# A nanobody against an octopus TIR domain-containing protein

This site on an octopus TIR domain-containing protein asks a binder to handle charge, aromatic surface and polar loops together. A helix displays the acidic E18, E21 and E22, Y121 and N122 offer a ring and an amide beside it, and Q70, N71 and D104 form a polar flank. All structures and outcomes here come from model predictions rather than experiments.

Target sequence: MTSNEYDFFLHFSKEDYETAEEVLHILEQEYPHRKLKGYICDRDFDCIGSKFELDEVIKDIDIIFVIFSQNSERDKEFMYMNSLIMKIHLENEETKKTIPIYIDEDVVDKCIFKTLQGINYNSKNFLSKMKTIFR

Starting nanobody (VHH): QVQLVESGGGLVQPGGSLRLSCAASGITFDNYYMGWYRQAPGKQRELVARSYIYGFLIYADSVKGRFTISRDNDKSTVYLQMNSLKPEDTAVYYCNIKSARSSSSENYNSWGQGTQVTVSS

This is the structural model for those sequences.
């Protein structure tokens, strides 16, 4: 894997796969003047099993999206990865931006990323907000 | 509970067209994924088409260019326009609706009972 190959990393639980497919489509197909490329890891633990492996995957990726829902809240492997992402975020606050995408508003307070600026998937302005993240 | 009523199936000759409809009742939100699946005798059920909530559509490779999924959120109805039908399209077609919300009692994944489509001369 070469640096700068990917514009963003998209993290999600298997229960939120449909949401992730549409988010990926929006980011990769709906930007004027840019062809964004997202990294989607298989959420099986074998894809990324440690902070070291995650560091290597995202070292040159500045934007990290995390899809969060009541379903993903119960996914222990997803939640473990969230703790790793938070550690990397705190180590790189000047260069990395972590953006939670909430399927529902009622899970915001349960999300480790609740202090960060998030986006509500089911809001009227979701599409317009997603289209402003990259220039 | 969400209830799905499919209609529009039947017998048609190769090259013909059919339009399937799936009316959903009991839905209190308009944020849901809708899709059509099919199952031929002796085969596994396969995705035919899915409609997402912000306009993304996907199709099985075998039906691209011939089938069109559409939805009417106000009527909670999803459609499948099937053109240039082939004998290989013969199957029971199932409507599927899955909530795009994950919270509360509104988190559901529902299937219709199916409608038969038969393509033969």
């Amino acid at each position: 894997m070469t640096s700068n190959e990917y514009d963003f990393f998209l993290h999600f639980s298997k229960e939120d796969y449909e949401t992730a497919e549409e988010v990926l489509h929006i980011l990769e197909q709906e930007y004027p003047h840019r062809k964004l490329k997202g990294y989607i890891c298989d959420r099986d633990f074998d894809c990324i099993g440690s902070k070291f492996e995650l560091d290597e995957v995202i070292k040159d990726i500045d934007i990290i999206f995390v899809i969060f829902s009541q379903n993903s809240e119960r996914d222990k492997e997803f939640m473990y990865m969230n703790s790793l992402i938070m550690k990397i975020h705190l180590e790189n606050e000047e260069t990395k931006k972590t953006i939670p995408i909430y399927i529902d508003e009622d899970v915001v307070d349960k999300c480790i990323f609740k202090t960060l600026q998030g986006i509500n998937y089911n809001s009227k302005n979701f599409l317009s907000k997603m289209k402003t993240i990259f220039r | 509970q969400v209830q799905l009523v499919e209609s529009g199936g039947g017998l048609v000759q190769p090259g013909g067209s059919l339009r399937l409809s799936c009316a959903a009742s009991g839905i209190t939100f308009d944020n849901y994924y809708m899709g059509w699946y099919r199952q031929a005798p002796g085969k596994q059920r396969e995705l035919v088409a899915r409609s997402y909530i912000y306009g993304f559509l996907i199709y099985a490779d075998s039906v691209k260019g011939r089938f069109t999924i559409s939805r009417d959120n106000d009527k909670s109805t999803v459609y499948l326009q099937m053109n240039s039908l082939k004998p290989e399209d013969t199957a029971v077609y199932y409507c599927n609706i899955k909530s795009a919300r994950s919270s509360s009692s509104e988190n559901y994944n529902s299937w219709g009972q199916g409608t038969q489509v038969t393509v033969s001369s």

Numbering is sequential along each chain and follows no antibody scheme. Each step makes substitutions in the nanobody and is compared with the parent, the best design so far.

## CDR2 between the acidic helix and Y121

Step 1 makes I53R in CDR2. I53 rests against target Y121 and hydrogen-bonds through its backbone to E22. The variant ranks far lower. Arginine keeps these contacts and adds packing and hydrogen bonds to target N122, but binder N31, A100 and R101 lose their hold on that residue. Competition for N122 may be the cost in this parent.

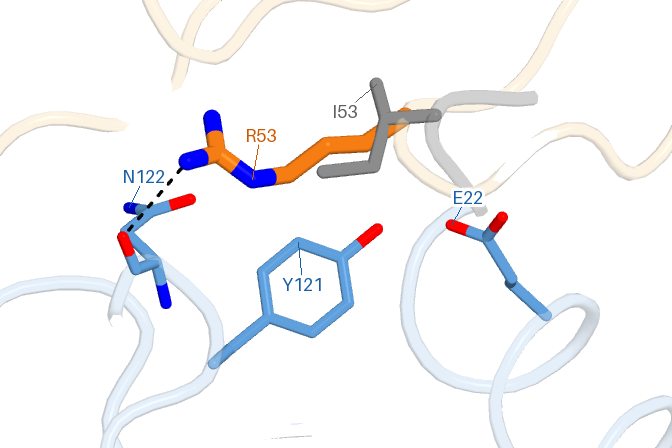
I53R near target E22, Y121 and N122, with the old side chain gray, the new one orange and target residues blue. Dashes in these pictures mark polar contacts in a single prediction; the description keeps to bonds found in a majority of the models.

Step 2 is N31F+R50K+I53Y. In the parent, CDR1's N31 hydrogen-bonds to target N122, CDR2's R50 forms a salt bridge with target E21, and I53 touches target Y121. The combination is predicted to impair binding. F31 trades the hydrogen bond for packing, K50 pairs with target E18 instead, and Y53 loses Y121. CDR3 also releases N122, which may contribute, though no substitution is isolated.

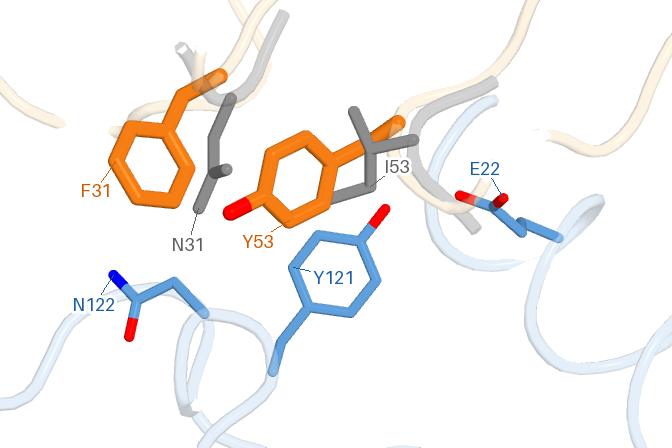
I53Y and N31F beside target E22, Y121 and N122.

Step 3 tries I53L+Y54D+F56H. Next to I53, binder Y54 lies against target E22, I26, Y121 and F126 and hydrogen-bonds to the backbone of Y121 and S123. Binder F56 covers target E21, E22 and H25. The variant is expected to be a much weaker binder, and it cannot be placed reliably on the target. Replacing a well-packed ring with a carboxylate near glutamates is a plausible cause.

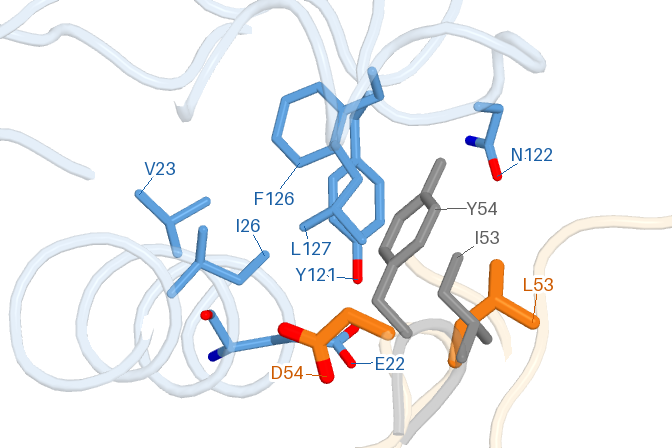
Y54D and I53L laid onto the parent's pose, near target E22, I26, Y121 and F126.

## Around Y121, N122 and the neighboring glutamates

Step 4 makes A100T in CDR3, where alanine offers a backbone hydrogen bond to target N122. This is predicted to improve binding, and the variant becomes the parent. Threonine meets target Y121 and hydrogen-bonds to N122. Binder N31 gains a bond to the N122 backbone, while binder K98 loses its packing against target E18. Threonine's methyl and hydroxyl probably suit the adjacent ring and amide.

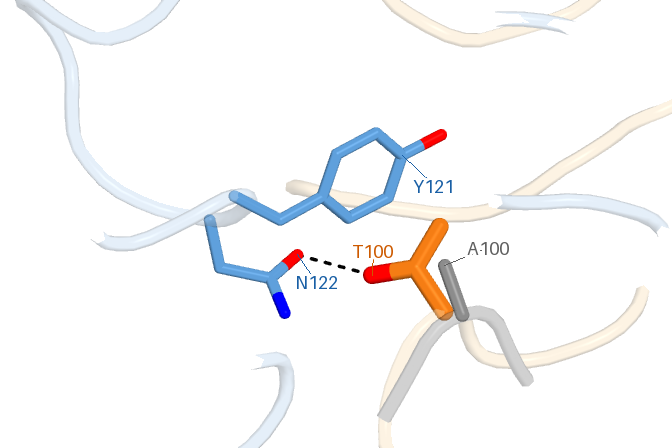
A100T with target Y121 and N122.

Step 5 combines I53Y+F56N+K98N. I53 contacts target Y121, F56 lies along the acidic helix, and CDR3's K98 forms a salt bridge with target E18. The design ranks far lower. With no dependable pose, its contacts are unknown, but removing both an aromatic face and a complementary charge likely hurts.

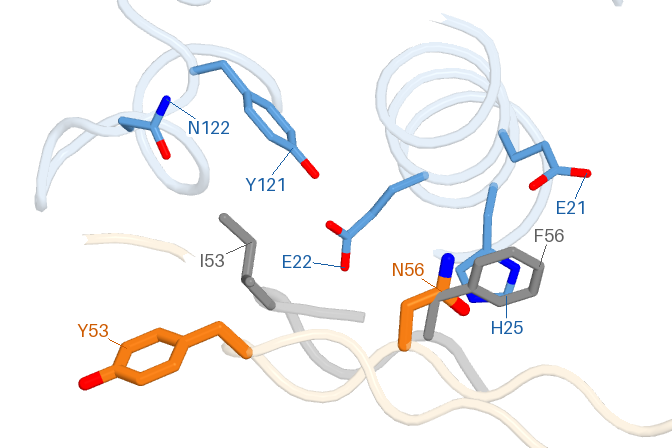
F56N and I53Y laid onto the parent's pose, near target E21, E22, H25 and Y121.

## CDR3 on the polar flank

Step 6 is T100V+S102Y. T100 engages target Y121 and N122, while S102 hydrogen-bonds to target D104 and the Q70 backbone. The pair is predicted to diminish binding. Valine keeps Y121 but lacks a hydroxyl for N122. Tyrosine leans on target N71 without serine's bonds, and binder S103 loses its backbone bond to D104. Either substitution could be responsible.

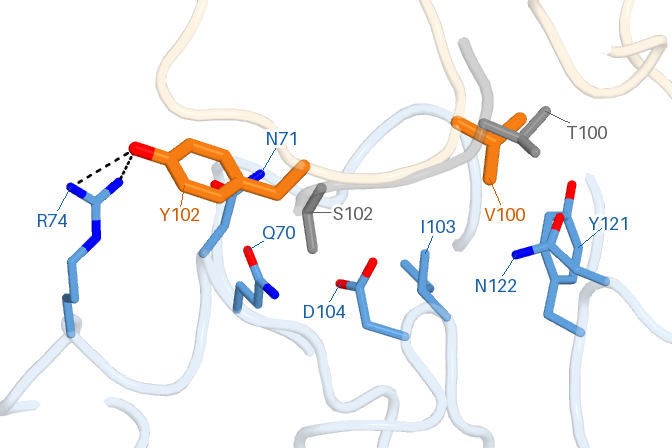
S102Y and T100V among target Q70, N71, D104, Y121 and N122.

Step 7 makes S102L alone, replacing the same serine bonded to target Q70 and D104. The variant ranks lower. Leucine contacts target N71 and I103 and retains the backbone bond to D104, but the side-chain bonds disappear, as does binder Y33's bond to the target T19 backbone. A bulky, hydrophobic residue seems ill suited to this polar spot.

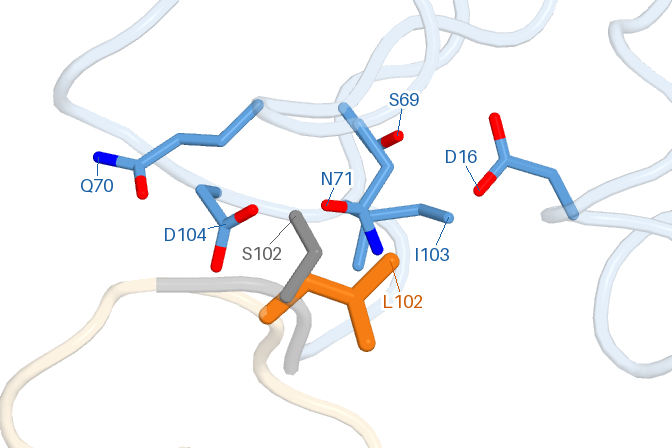
S102L near target Q70, N71, I103 and D104.

## Across the helix and the adjoining loops

Step 8 tries Y33F+I58K+S102G. CDR1's Y33 sits against target E18 and hydrogen-bonds to T19 and Y121. CDR2's I58 has no lasting contact, and S102 bonds to target Q70 and D104. The design is expected to be a stronger binder, and all three substitutions carry forward.

F33 packs against target E18, T19 and Y121, K58 forms a salt bridge with target E21, and G102 only grazes target N71 and I103. Binder R50, Y54 and K98 also gain packing. The added charge plausibly suits the helix, though credit cannot be divided. Serine's bonds are dispensable here, suggesting that bulk was the earlier problem at 102.

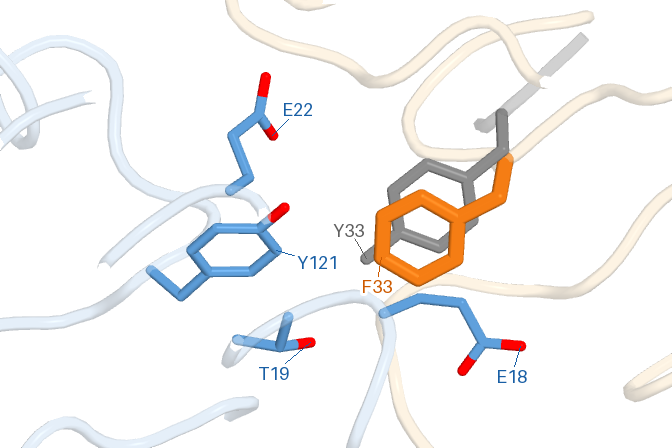
Y33F with target E18, T19, E22 and Y121.

Step 9 makes R101K, at a CDR3 arginine resting on target N122. The variant ranks about level with the parent, which stays. Lysine merely brushes target I103, D104 and N122, so arginine's packing probably contributes little.

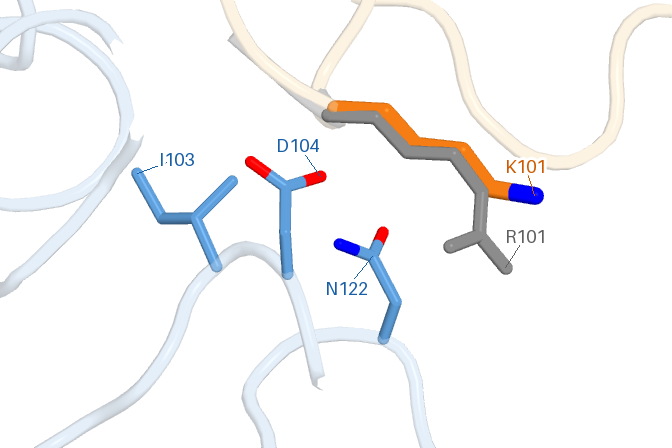
R101K near target I103, D104 and N122.

Step 10 is N31L+R50L. N31 now only skims target N122, while R50 hydrogen-bonds to target Y17, lies against E18 and pairs with E21. Predicted binding is essentially unchanged, and the parent is kept. L31 packs against N122, L50 scarcely reaches E18, and binder T100 loses a bond to N122. The contacts do not readily explain why these losses are tolerated.

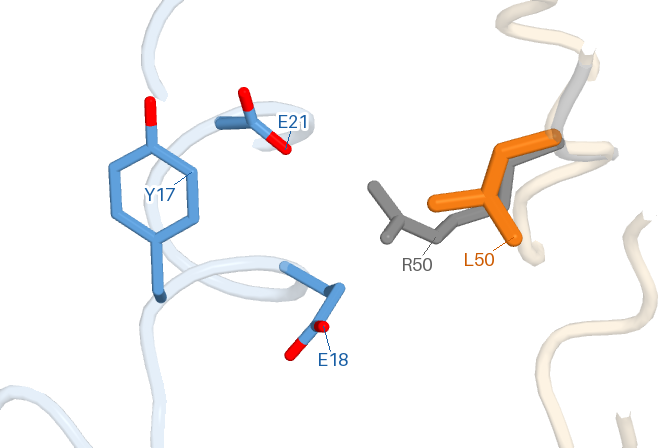
R50L beside target Y17, E18 and E21.

## CDR2 and CDR3 at N122

Step 11 combines I53R+R101F. I53 touches target E22 and Y121, and R101 rests on target N122. The pair is predicted to boost binding and joins the parent. R53 adds packing and hydrogen bonds to N122, including its backbone, while F101 keeps contact with that residue.

I53R made the same contacts in step 1, but this time its neighbors keep theirs. F101 or the substitutions inherited since then may let the loops share N122. No variant separates these possibilities.

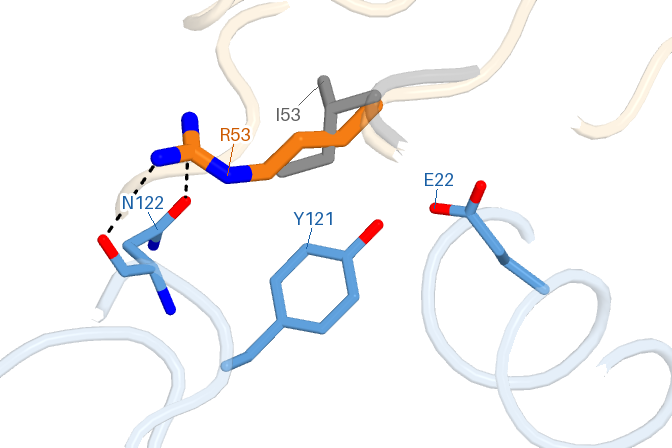
I53R with target E22, Y121 and N122.

Step 12 tries T100V+F101P+Y108K in CDR3. T100 and F101 both engage target N122, and Y108 hydrogen-bonds to target N71. The variant ranks far lower. V100 retains only target Y121, P101 makes glancing contacts, and K108 finds no stable partner. Binder R53 and S103 lose bonds to the N122 backbone and N71, respectively. These losses likely add up, and proline may also constrain the loop.

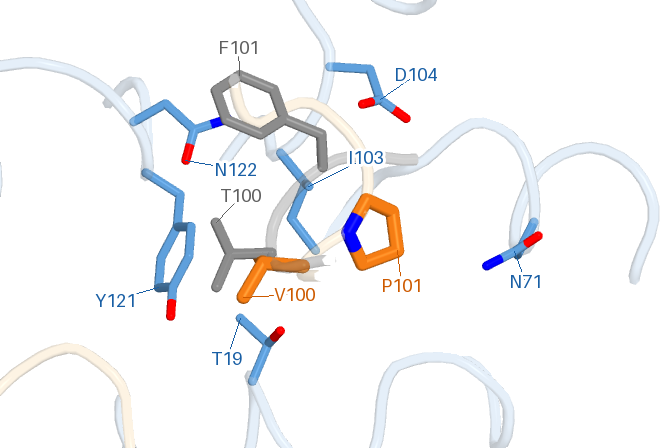
F101P and T100V among target N71, D104, Y121 and N122.

## The face over E18 and E21

Step 13 is F33K+Y52R+F101T. F33 covers target E18, T19 and Y121, and F101 touches target N122. CDR2's Y52 spans target E18, E21 and E22, hydrogen-bonding to E21. The design is expected to be a far weaker binder, and its placement is uncertain. Positive charge apparently cannot stand in for these rings even beside glutamates, although F101T may share the blame.

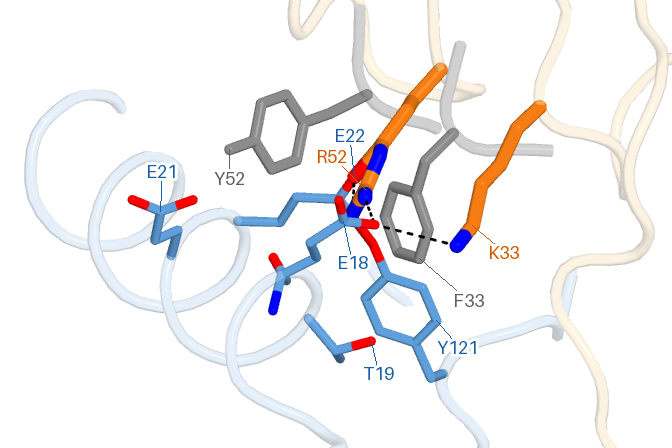
Y52R and F33K laid onto the parent's pose, near target E18, T19, E21, E22 and Y121.

Step 14 makes K58P+Y108F, where K58 pairs with target E21 and Y108 bonds to target N71. This is predicted to impair binding greatly. Neither new residue holds a contact, and binder R53 turns from target N122 toward E22 and the Y121 backbone. The lost salt bridge, the missing hydroxyl and proline's rigid backbone could each matter.

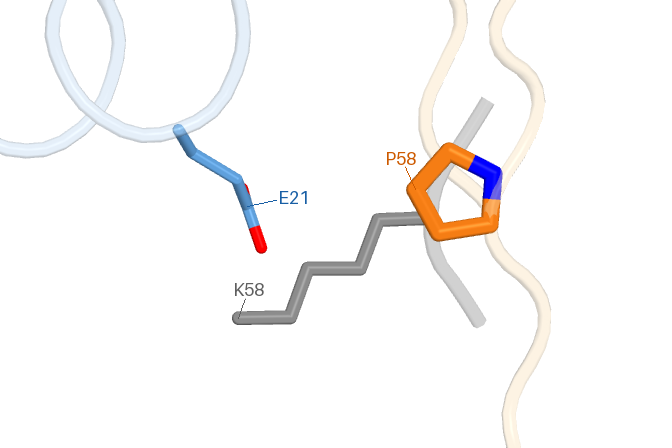
K58P beside target E21.

Step 15 tests R50A alone, at the arginine that reaches target Y17, E18 and E21. The variant ranks far lower. Alanine makes no steady contact, the nanobody shifts, and binder F33 and T100 come off target Y121. Since leucine is tolerated here alongside N31L, side-chain volume may support the pose more than charge does.

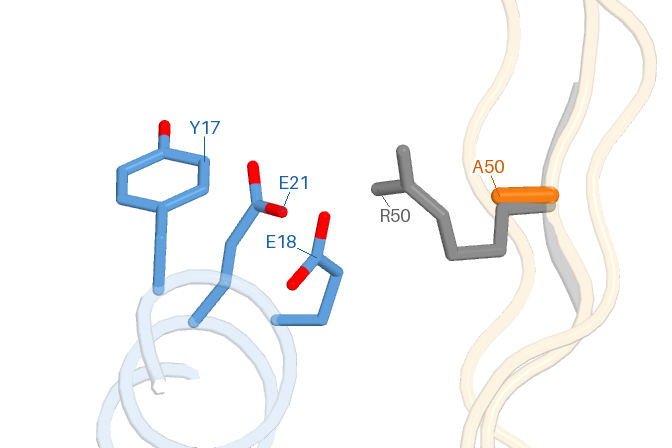
R50A with target Y17, E18 and E21.

## The whole interface

The best design comes from step 11 and carries Y33F+I53R+I58K+A100T+R101F+S102G. It ranks far higher than the start, and its interface is predicted with confidence.

Final sequence: QVQLVESGGGLVQPGGSLRLSCAASGITFDNYFMGWYRQAPGKQRELVARSYRYGFLKYADSVKGRFTISRDNDKSTVYLQMNSLKPEDTAVYYCNIKSTFGSSSENYNSWGQGTQVTVSS

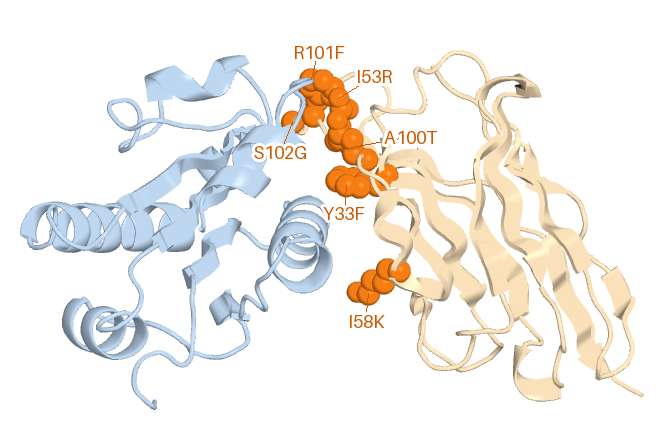
The final complex, with the target pale blue, the nanobody pale orange and side chains that differ from the start as orange spheres.

Along the acidic helix, the predictions favor aromatic binder residues at 33, 52, 54 and 56, with R50, K58 and K98 supplying salt bridges to target E18 and E21. At target Y121 and N122, they favor a small hydroxyl-bearing side chain at binder position 100, with arginine at 53 helping only in the later design that also carries F101. On the polar flank, they favor a small residue at 102 and keeping binder Y108 bonded to target N71.

They disfavor bulk at 102, alanine at 50, and the combinations that replace the helix-facing rings with charged or small polar residues or put proline at 58 or 101. A new contact with target N122 looks most useful when the neighboring binder residues can keep theirs.